# Reading an antibody interface with a BON domain protein

The target is a BON domain-containing protein from Nocardioidaceae: MNEQLARDLERDIASDPRTNELGIRLQVRGERLVVSGEVASEERRATVLEVVREHDTGLEIVDHIMLSAEPGPGGPDHEQIDPPQRS

The starting binder is an antibody Fv: VH: QVQLVQSGAEVKKPGASVKVSCKASGYTPTYLAIHWVRQAPGQGLEWMGRIAADVSVAKYAPRLQDRVTMTRDTSTSTVYMELSSLRSEDTAVYYCARGDRGFKLNYWGQGTTVTVSS VL: DVVMTQSPLSLPVTLGQPASISCKSSQSLVDSLGKIQLHWFQQRPGQSPRRLIYKASNRDSGVPDRFSGSGSGTDFTLKISRVEAEDVGVYYCMQSEQIPYTFGQGTRLEIK

Computed backbone of the complex, before any changes:
Amino acid sequence: MNEQLARDLERDIASDPRTNELGIRLQVRGERLVVSGEVASEERRATVLEVVREHDTGLEIVDHIMLSAEPGPGGPDHEQIDPPQRS
Amino acid sequence: QVQLVQSGAEVKKPGASVKVSCKASGYTPTYLAIHWVRQAPGQGLEWMGRIAADVSVAKYAPRLQDRVTMTRDTSTSTVYMELSSLRSEDTAVYYCARGDRGFKLNYWGQGTTVTVSS
Amino acid sequence: DVVMTQSPLSLPVTLGQPASISCKSSQSLVDSLGKIQLHWFQQRPGQSPRRLIYKASNRDSGVPDRFSGSGSGTDFTLKISRVEAEDVGVYYCMQSEQIPYTFGQGTRLEIK
């Protein structure tokens, strides 16, 4: 039933306009609810965690959300889509 | 739309146990915890603990943890709170409550009066 | 345990006048995301508690806009801009930052 809890919560979170993020995954491990995935900013990460906390499961939330890797934020220019290619 | 319906009033003697039920009706997501809060006559509110959804994981207030047990029957969507070794100080109205989007404890049952007397 | 202290404990108010209730916590209620884990409940005579305000300042759906909450850290306030007869009851603050969750002692609002 832990797997169903995670799927039900993922569905409800995906429906939330604040966190309509692809790739956020939830996993119940004992008394913990592990939140994983990748988001573009600290603000997005905090929003995802806030929404998860609002769905009061009674479980301890563990943050495994990753921020997108960056080769450098060359400003707001749109050409930063290229993946890092340097070692 | 969401209702939490609790079992009826109980009268108990000191040293006995009481088991209060709380059944959800309407839509209730399976992942939501159920909390228990009690209120002695003329007094404020005391959080007793919570049971997590779909797992038998509960957290209790430290002052009560040796006497309180919370369980869930998923087949009937019912949560139970059992308090053992009853004392006169346990005379109270017992509420179940659950969270929703935005915060814990925004839906409350109607309360169950438990009276402990000799 | 986080101690929650309300004042006043008894609050007689004239209809149509403002009311203000203070709640102080023994520890900060700001969580790791910067959100305040302080909430306000109303309990009308003979009824179950009802949540009014969550996370210090957010009104629940269906709560009249004459209710507002404010504060930060350890000092919080619930205000009613114009008290109506239906506002009679006991008001509680509660913290959900640490287990056990703890309530203030309650403030009884009455019409004088």

The site spans the target's N-terminal helix, a second helix carrying E50, R53, E54 and H55, and the following loop from D56 to L59. Binder residues are marked VH or VL, and numbering is sequential along each chain.

All structures and binding outcomes here are predictions, with no measurements behind them. Each variant is compared with its parent, the best design so far.

## VH Y31T + VL K35W

Q: VH Y31 in CDR-H1 lies against target L5, D8, L9, D12, H55 and T57 and hydrogen-bonds to D12. VL K35 in CDR-L1 touches target E50. What happens when both change?

A: Predicted affinity falls, and the complex cannot be modelled reliably. Losing the tyrosine's broad packing is a plausible cause, but the mutations' effects cannot be separated.

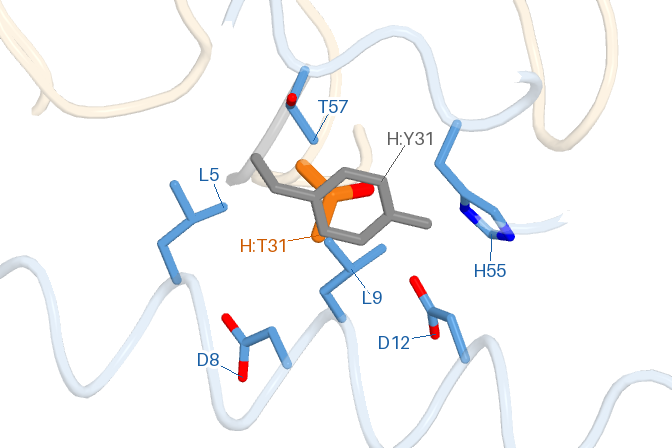
VH Y31T near target L5, D8, L9, D12, H55 and T57, with the old side chain gray, the new one orange and target residues blue. Here and below, any dashes link polar atoms that lie close in one sampled model; the text counts only contacts that most of the models share.

## VH A53G

Q: VH A53 in CDR-H2 only grazes target L5 and T57. Does its methyl group matter?

A: Predicted affinity holds steady, so the parent stays. Glycine forms a backbone hydrogen bond with target T57, and VH D54 gains a hydrogen bond to target N2. Added flexibility may offset these gains.

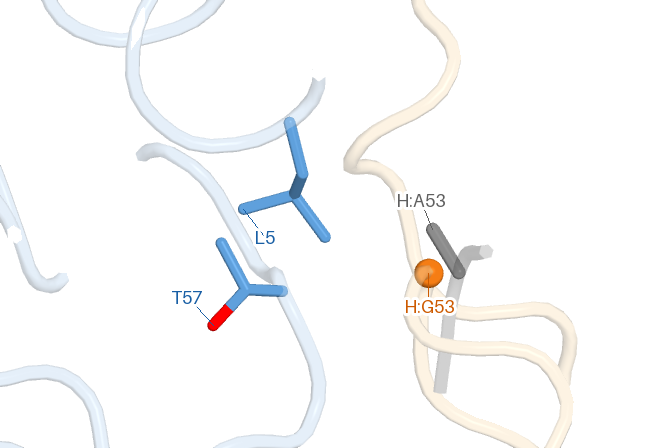
VH A53G beside target L5 and T57.

## VH H35K

Q: VH H35 in CDR-H1 hydrogen-bonds to target D56. What does a positive charge do here?

A: Predicted affinity is about the same. Lysine forms a salt bridge with D56 and VH F103 meets target E54, but VH R50 loses its hydrogen bond to target G58 and VH K104 leaves D56. The changes may cancel.

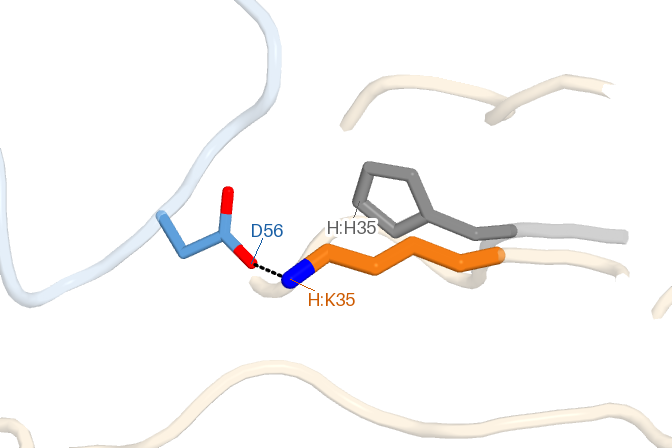
VH H35K beside target D56.

## VH H35Y

Q: What if tyrosine replaces the same histidine facing target D56?

A: Again, predicted affinity hardly moves. Tyrosine hydrogen-bonds to D56 and rests against it, apparently filling histidine's role, while some contacts elsewhere come and go.

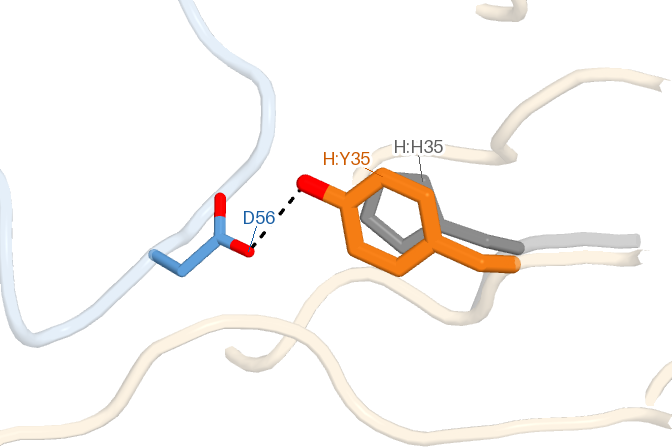
VH H35Y beside target D56.

## VL S32D

Q: VL S32 in CDR-L1 brushes target R53. How does aspartate compare?

A: Predicted affinity rises, and this variant becomes the parent. Aspartate forms a salt bridge with R53, joining VL D31. Arginine's broad, charged end can probably satisfy both carboxylates.

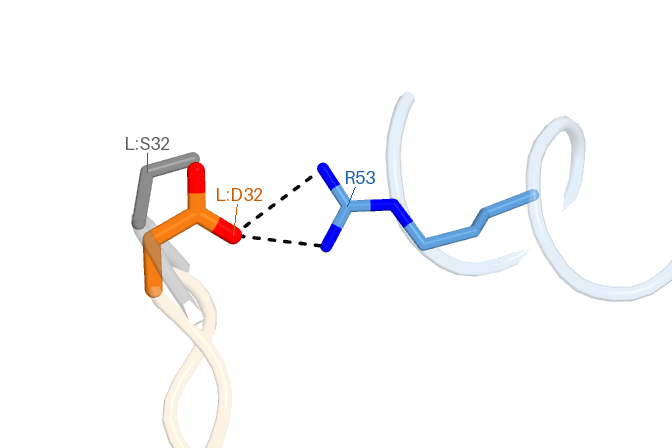
VL S32D beside target R53.

## VH H35N

Q: VH H35 still hydrogen-bonds to target D56. Can asparagine stand in?

A: Predicted affinity falls. Asparagine scarcely reaches D56, and VH F103 loses a backbone hydrogen bond with target E54. Since histidine, lysine and tyrosine all engage D56, reach seems to matter alongside polarity.

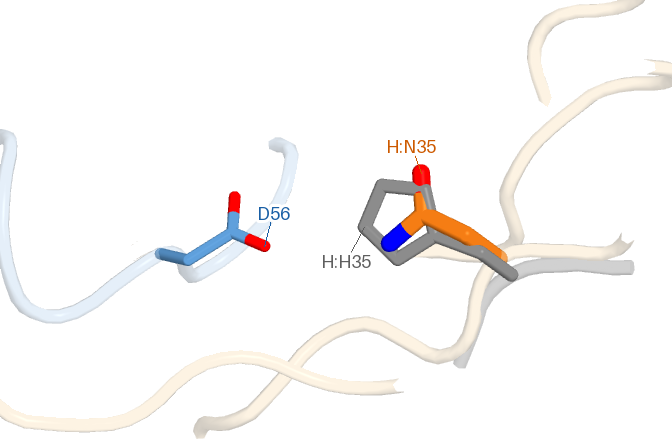
VH H35N beside target D56.

## VL K35Q

Q: In this parent, VL K35 both touches target E50 and forms a salt bridge with it. What follows from neutral glutamine?

A: There is little change in predicted affinity. Glutamine keeps the packing without the salt bridge, suggesting that this charge pair adds little.

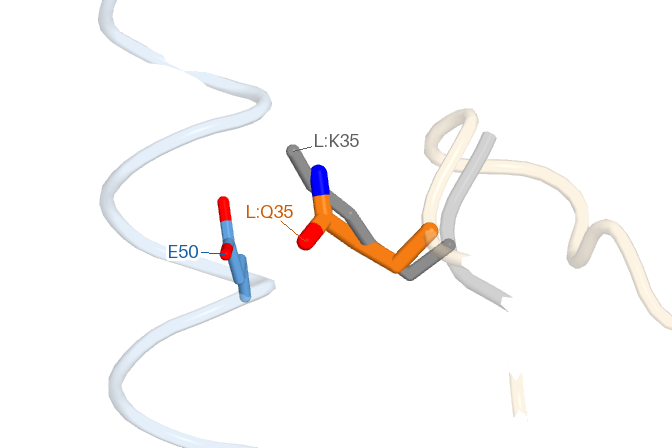
VL K35Q beside target E50.

## VH L32R

Q: VH L32 in CDR-H1 makes only glancing contact with target D56. How does arginine fare?

A: Predicted affinity stays level, and leucine is retained. Arginine lies against target H55 and hydrogen-bonds to it, backbone included. The cost of ordering and desolvating a long, charged side chain may absorb the benefit.

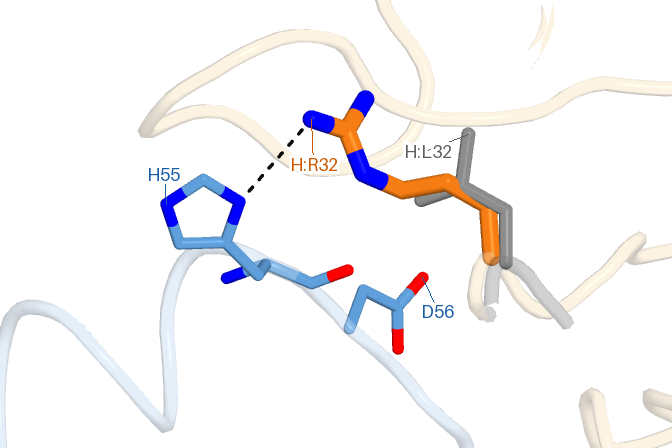
VH L32R beside target H55 and D56.

## VH V57N

Q: VH V57 in CDR-H2 rests against target E31. Does a polar amide suit this spot?

A: Predicted affinity falls. Asparagine still touches E31, so the contacts do not explain the result.

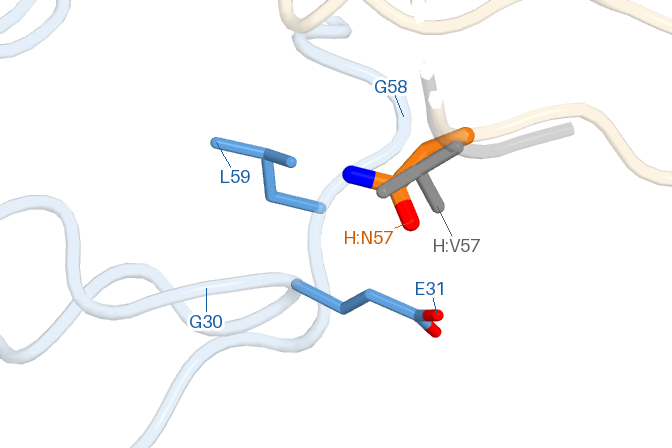
VH V57N near target G30, E31, G58 and L59.

## VL D31Q

Q: VL D31 in CDR-L1 forms a salt bridge with target R53. What does a longer, neutral side chain do?

A: With glutamine, predicted affinity falls. It finds no lasting contact, and VL L33 loses its packing against target E50 and R53. The charge pair probably also holds this loop in place.

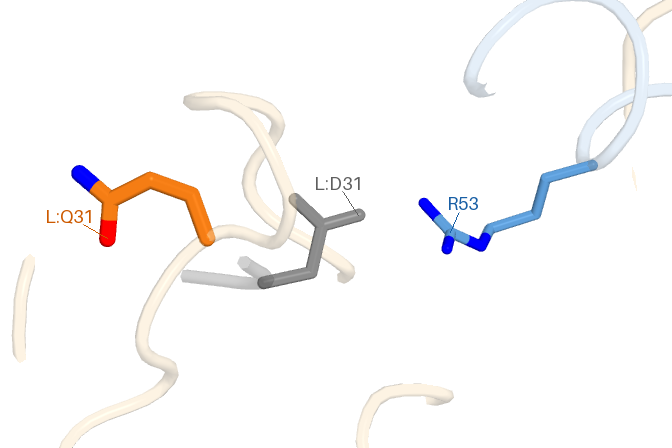
VL D31Q beside target R53.

## VH R50K

Q: VH R50 in CDR-H2 lies against target G58. Does the choice of basic residue matter?

A: Predicted affinity is essentially unchanged. Lysine makes the same contact, so arginine's guanidinium group appears dispensable.

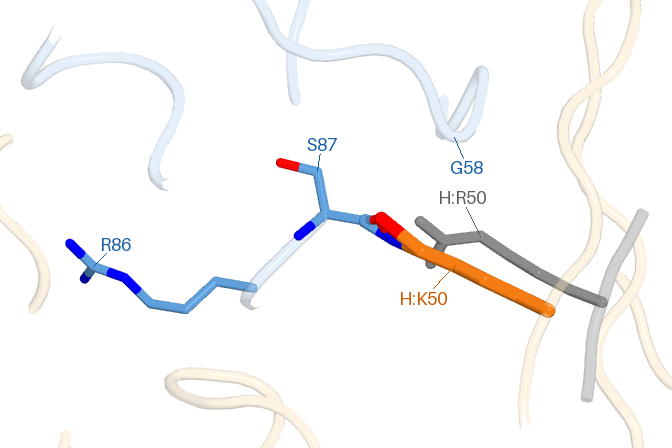
VH R50K near target G58, R86 and S87.

## VH L32F

Q: VH L32 still only skims target D56. What does an aromatic ring do in its place?

A: Predicted affinity rises, making this the new parent. Phenylalanine settles against target H55, although hydrogen bonds from VH T30 to target D8 and VH F103 to target E54 disappear. Arginine also reaches H55 without a gain, so the rigid, uncharged ring is probably what helps.

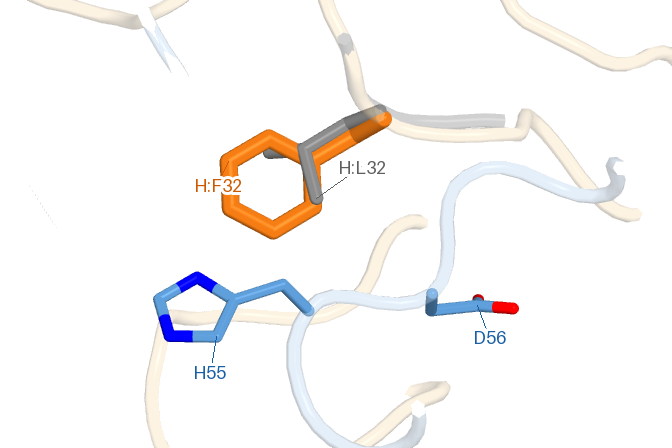
VH L32F beside target H55 and D56.

## VH I34T

Q: VH I34 in CDR-H1 has no stable contact with the target. Does threonine make a difference?

A: It does: predicted affinity falls. Threonine makes no stable contact either, and VH T30 regains its bond to target D8, so the contacts offer no explanation. Isoleucine may support the loop from within.

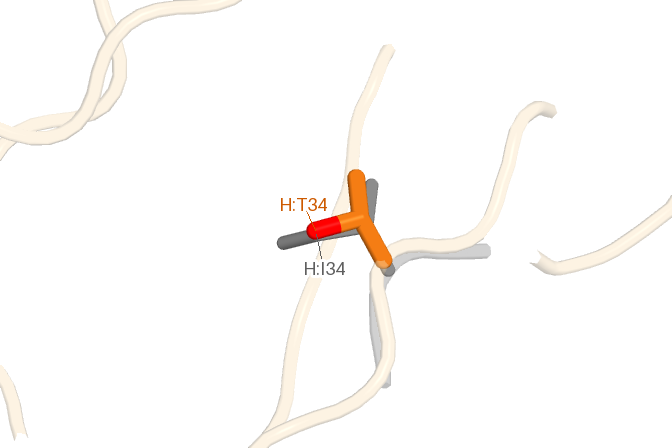
VH I34T, with no target residue close enough to draw.

## VH Y31Q

Q: VH Y31 spans target L5, D8, L9, D12, H55 and T57. Can glutamine take over?

A: Predicted affinity falls. Glutamine only grazes this surface, and new contacts from VH A33 to target T57 and VH K104 to target D56 do not compensate. The space between the helices seems to need tyrosine's broad ring.

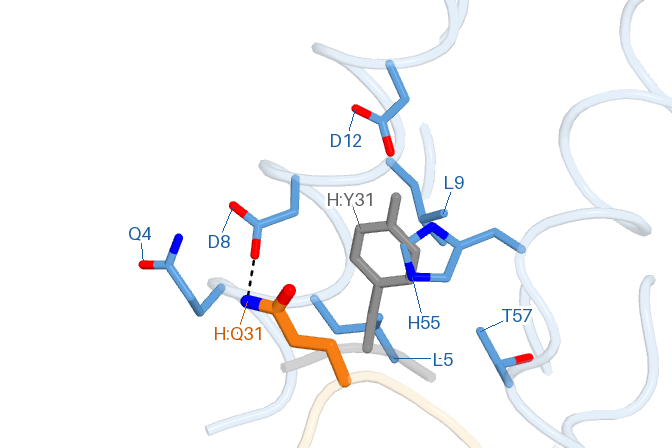
VH Y31Q near target Q4, L5, D8, L9, D12, H55 and T57.

## VH D54N + VH N106G

Q: VH D54 in CDR-H2 now just brushes target N2, while VH N106 in CDR-H3 has no persistent target contact. What comes of changing both?

A: Predicted affinity rises, and both mutations pass into the parent. VH N54 lightly touches target N2, L5 and V28, and VH G106 makes no lasting contact. Removing a negative charge near an acidic target might help, as might a freer CDR-H3 backbone, but neither mutation can be credited alone.

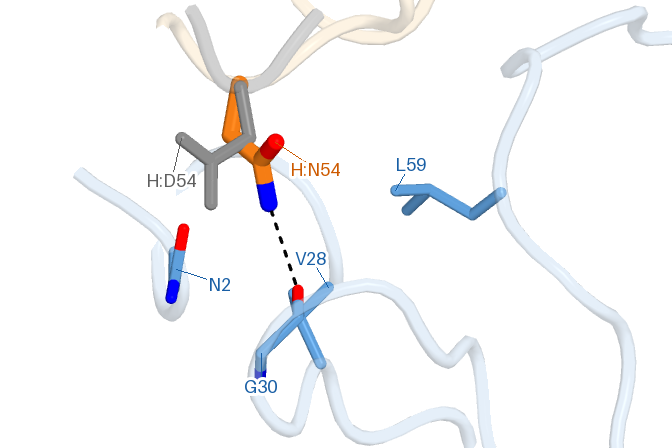
VH D54N near target N2, V28, G30 and L59.

## VH A52F

Q: VH A52 in CDR-H2 sits against target G58 and L59. How does a larger hydrophobic residue fare?

A: Predicted affinity falls sharply. Phenylalanine meets target D56, T57 and G58 instead, while VH R50, A53 and V57 lose contacts with target G58, T57 and E31, respectively. The ring probably pries CDR-H2 away.

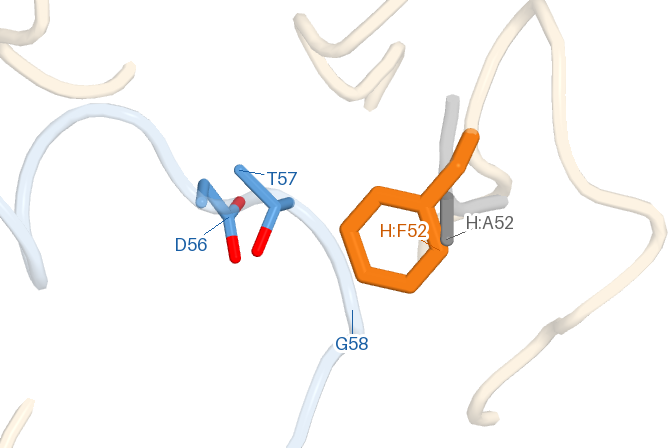
VH A52F near target D56, T57 and G58, with the old binder laid onto the new pose.

## VH A52Q

Q: What about flexible glutamine in place of that alanine against target G58 and L59?

A: Predicted affinity falls, though less steeply. Glutamine keeps both contacts and hydrogen-bonds to the backbone of G58. Together, the substitutions suggest that small size matters more here than an added bond.

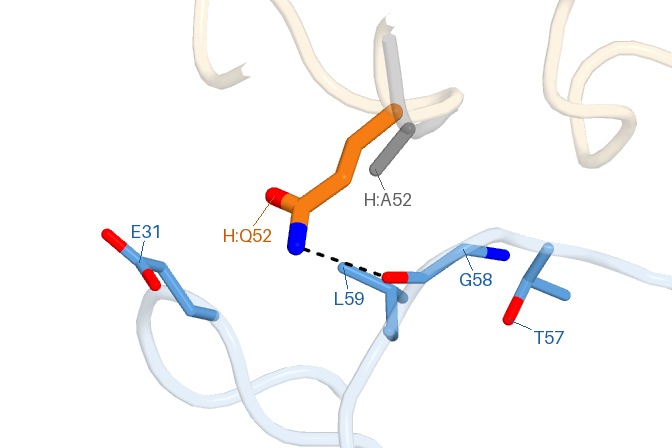
VH A52Q near target E31, T57, G58 and L59.

## VH A33H

Q: VH A33 in CDR-H1 nestles against target D56, and their backbones share a hydrogen bond. What does histidine bring?

A: Predicted affinity falls a long way, and no reliable binding geometry emerges. The close approach of the backbones probably leaves no room for a ring.

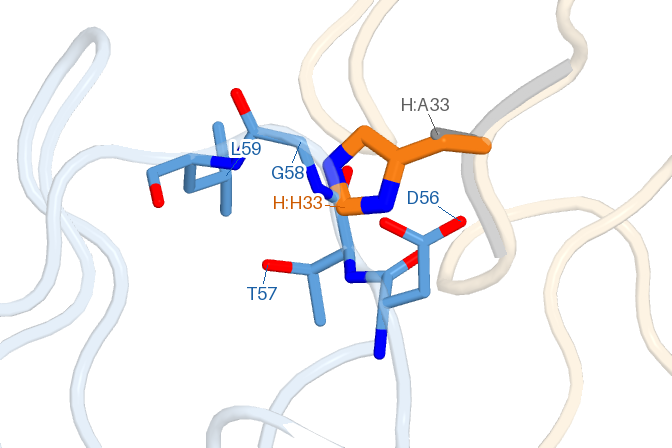
VH A33H near target D56, T57, G58 and L59, with the variant laid onto the parent's pose.

## What this target wants

The best design carries VH L32F + VH D54N + VH N106G + VL S32D. Its predicted affinity is far above the start's, and its interface is modelled with confidence.

Its sequence is: VH: QVQLVQSGAEVKKPGASVKVSCKASGYTPTYFAIHWVRQAPGQGLEWMGRIAANVSVAKYAPRLQDRVTMTRDTSTSTVYMELSSLRSEDTAVYYCARGDRGFKLGYWGQGTTVTVSS VL: DVVMTQSPLSLPVTLGQPASISCKSSQSLVDDLGKIQLHWFQQRPGQSPRRLIYKASNRDSGVPDRFSGSGSGTDFTLKISRVEAEDVGVYYCMQSEQIPYTFGQGTRLEIK

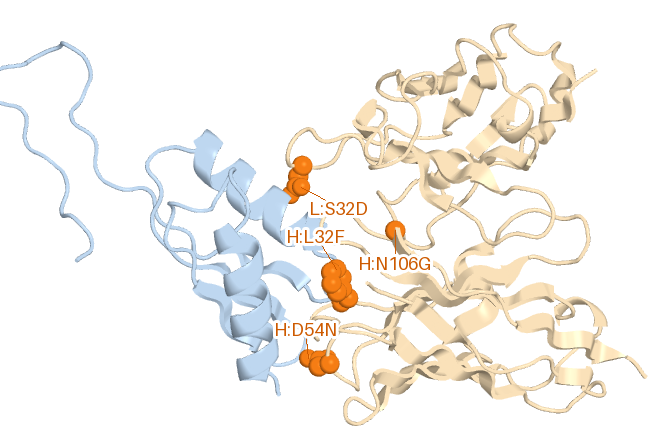
The final complex, with the target pale blue, the binder pale orange and side chains that differ from the start as orange spheres.

The predictions favor aromatic residues in CDR-H1: tyrosine at VH 31 to span the target's helices, and phenylalanine at VH 32 against target H55. Along the target's D56 to L59 loop, they favor small alanines at VH 33 and 52, with a hydrogen-bond donor at VH 35 long enough to reach D56.

Charge is best matched locally. Aspartates at VL 31 and 32 pair with target R53, while VL K55 meets target E50 and E54, and VH R101 meets target D12, though those last two binder positions are untested. VL 35 tolerates glutamine and VH 50 tolerates lysine. VH N54 and G106 are supported only as a pair.

The predictions argue against bulk at VH 33 or 52, losing the ring at VH 31, removing the charge at VL 31, and polar replacements for VH I34 or V57.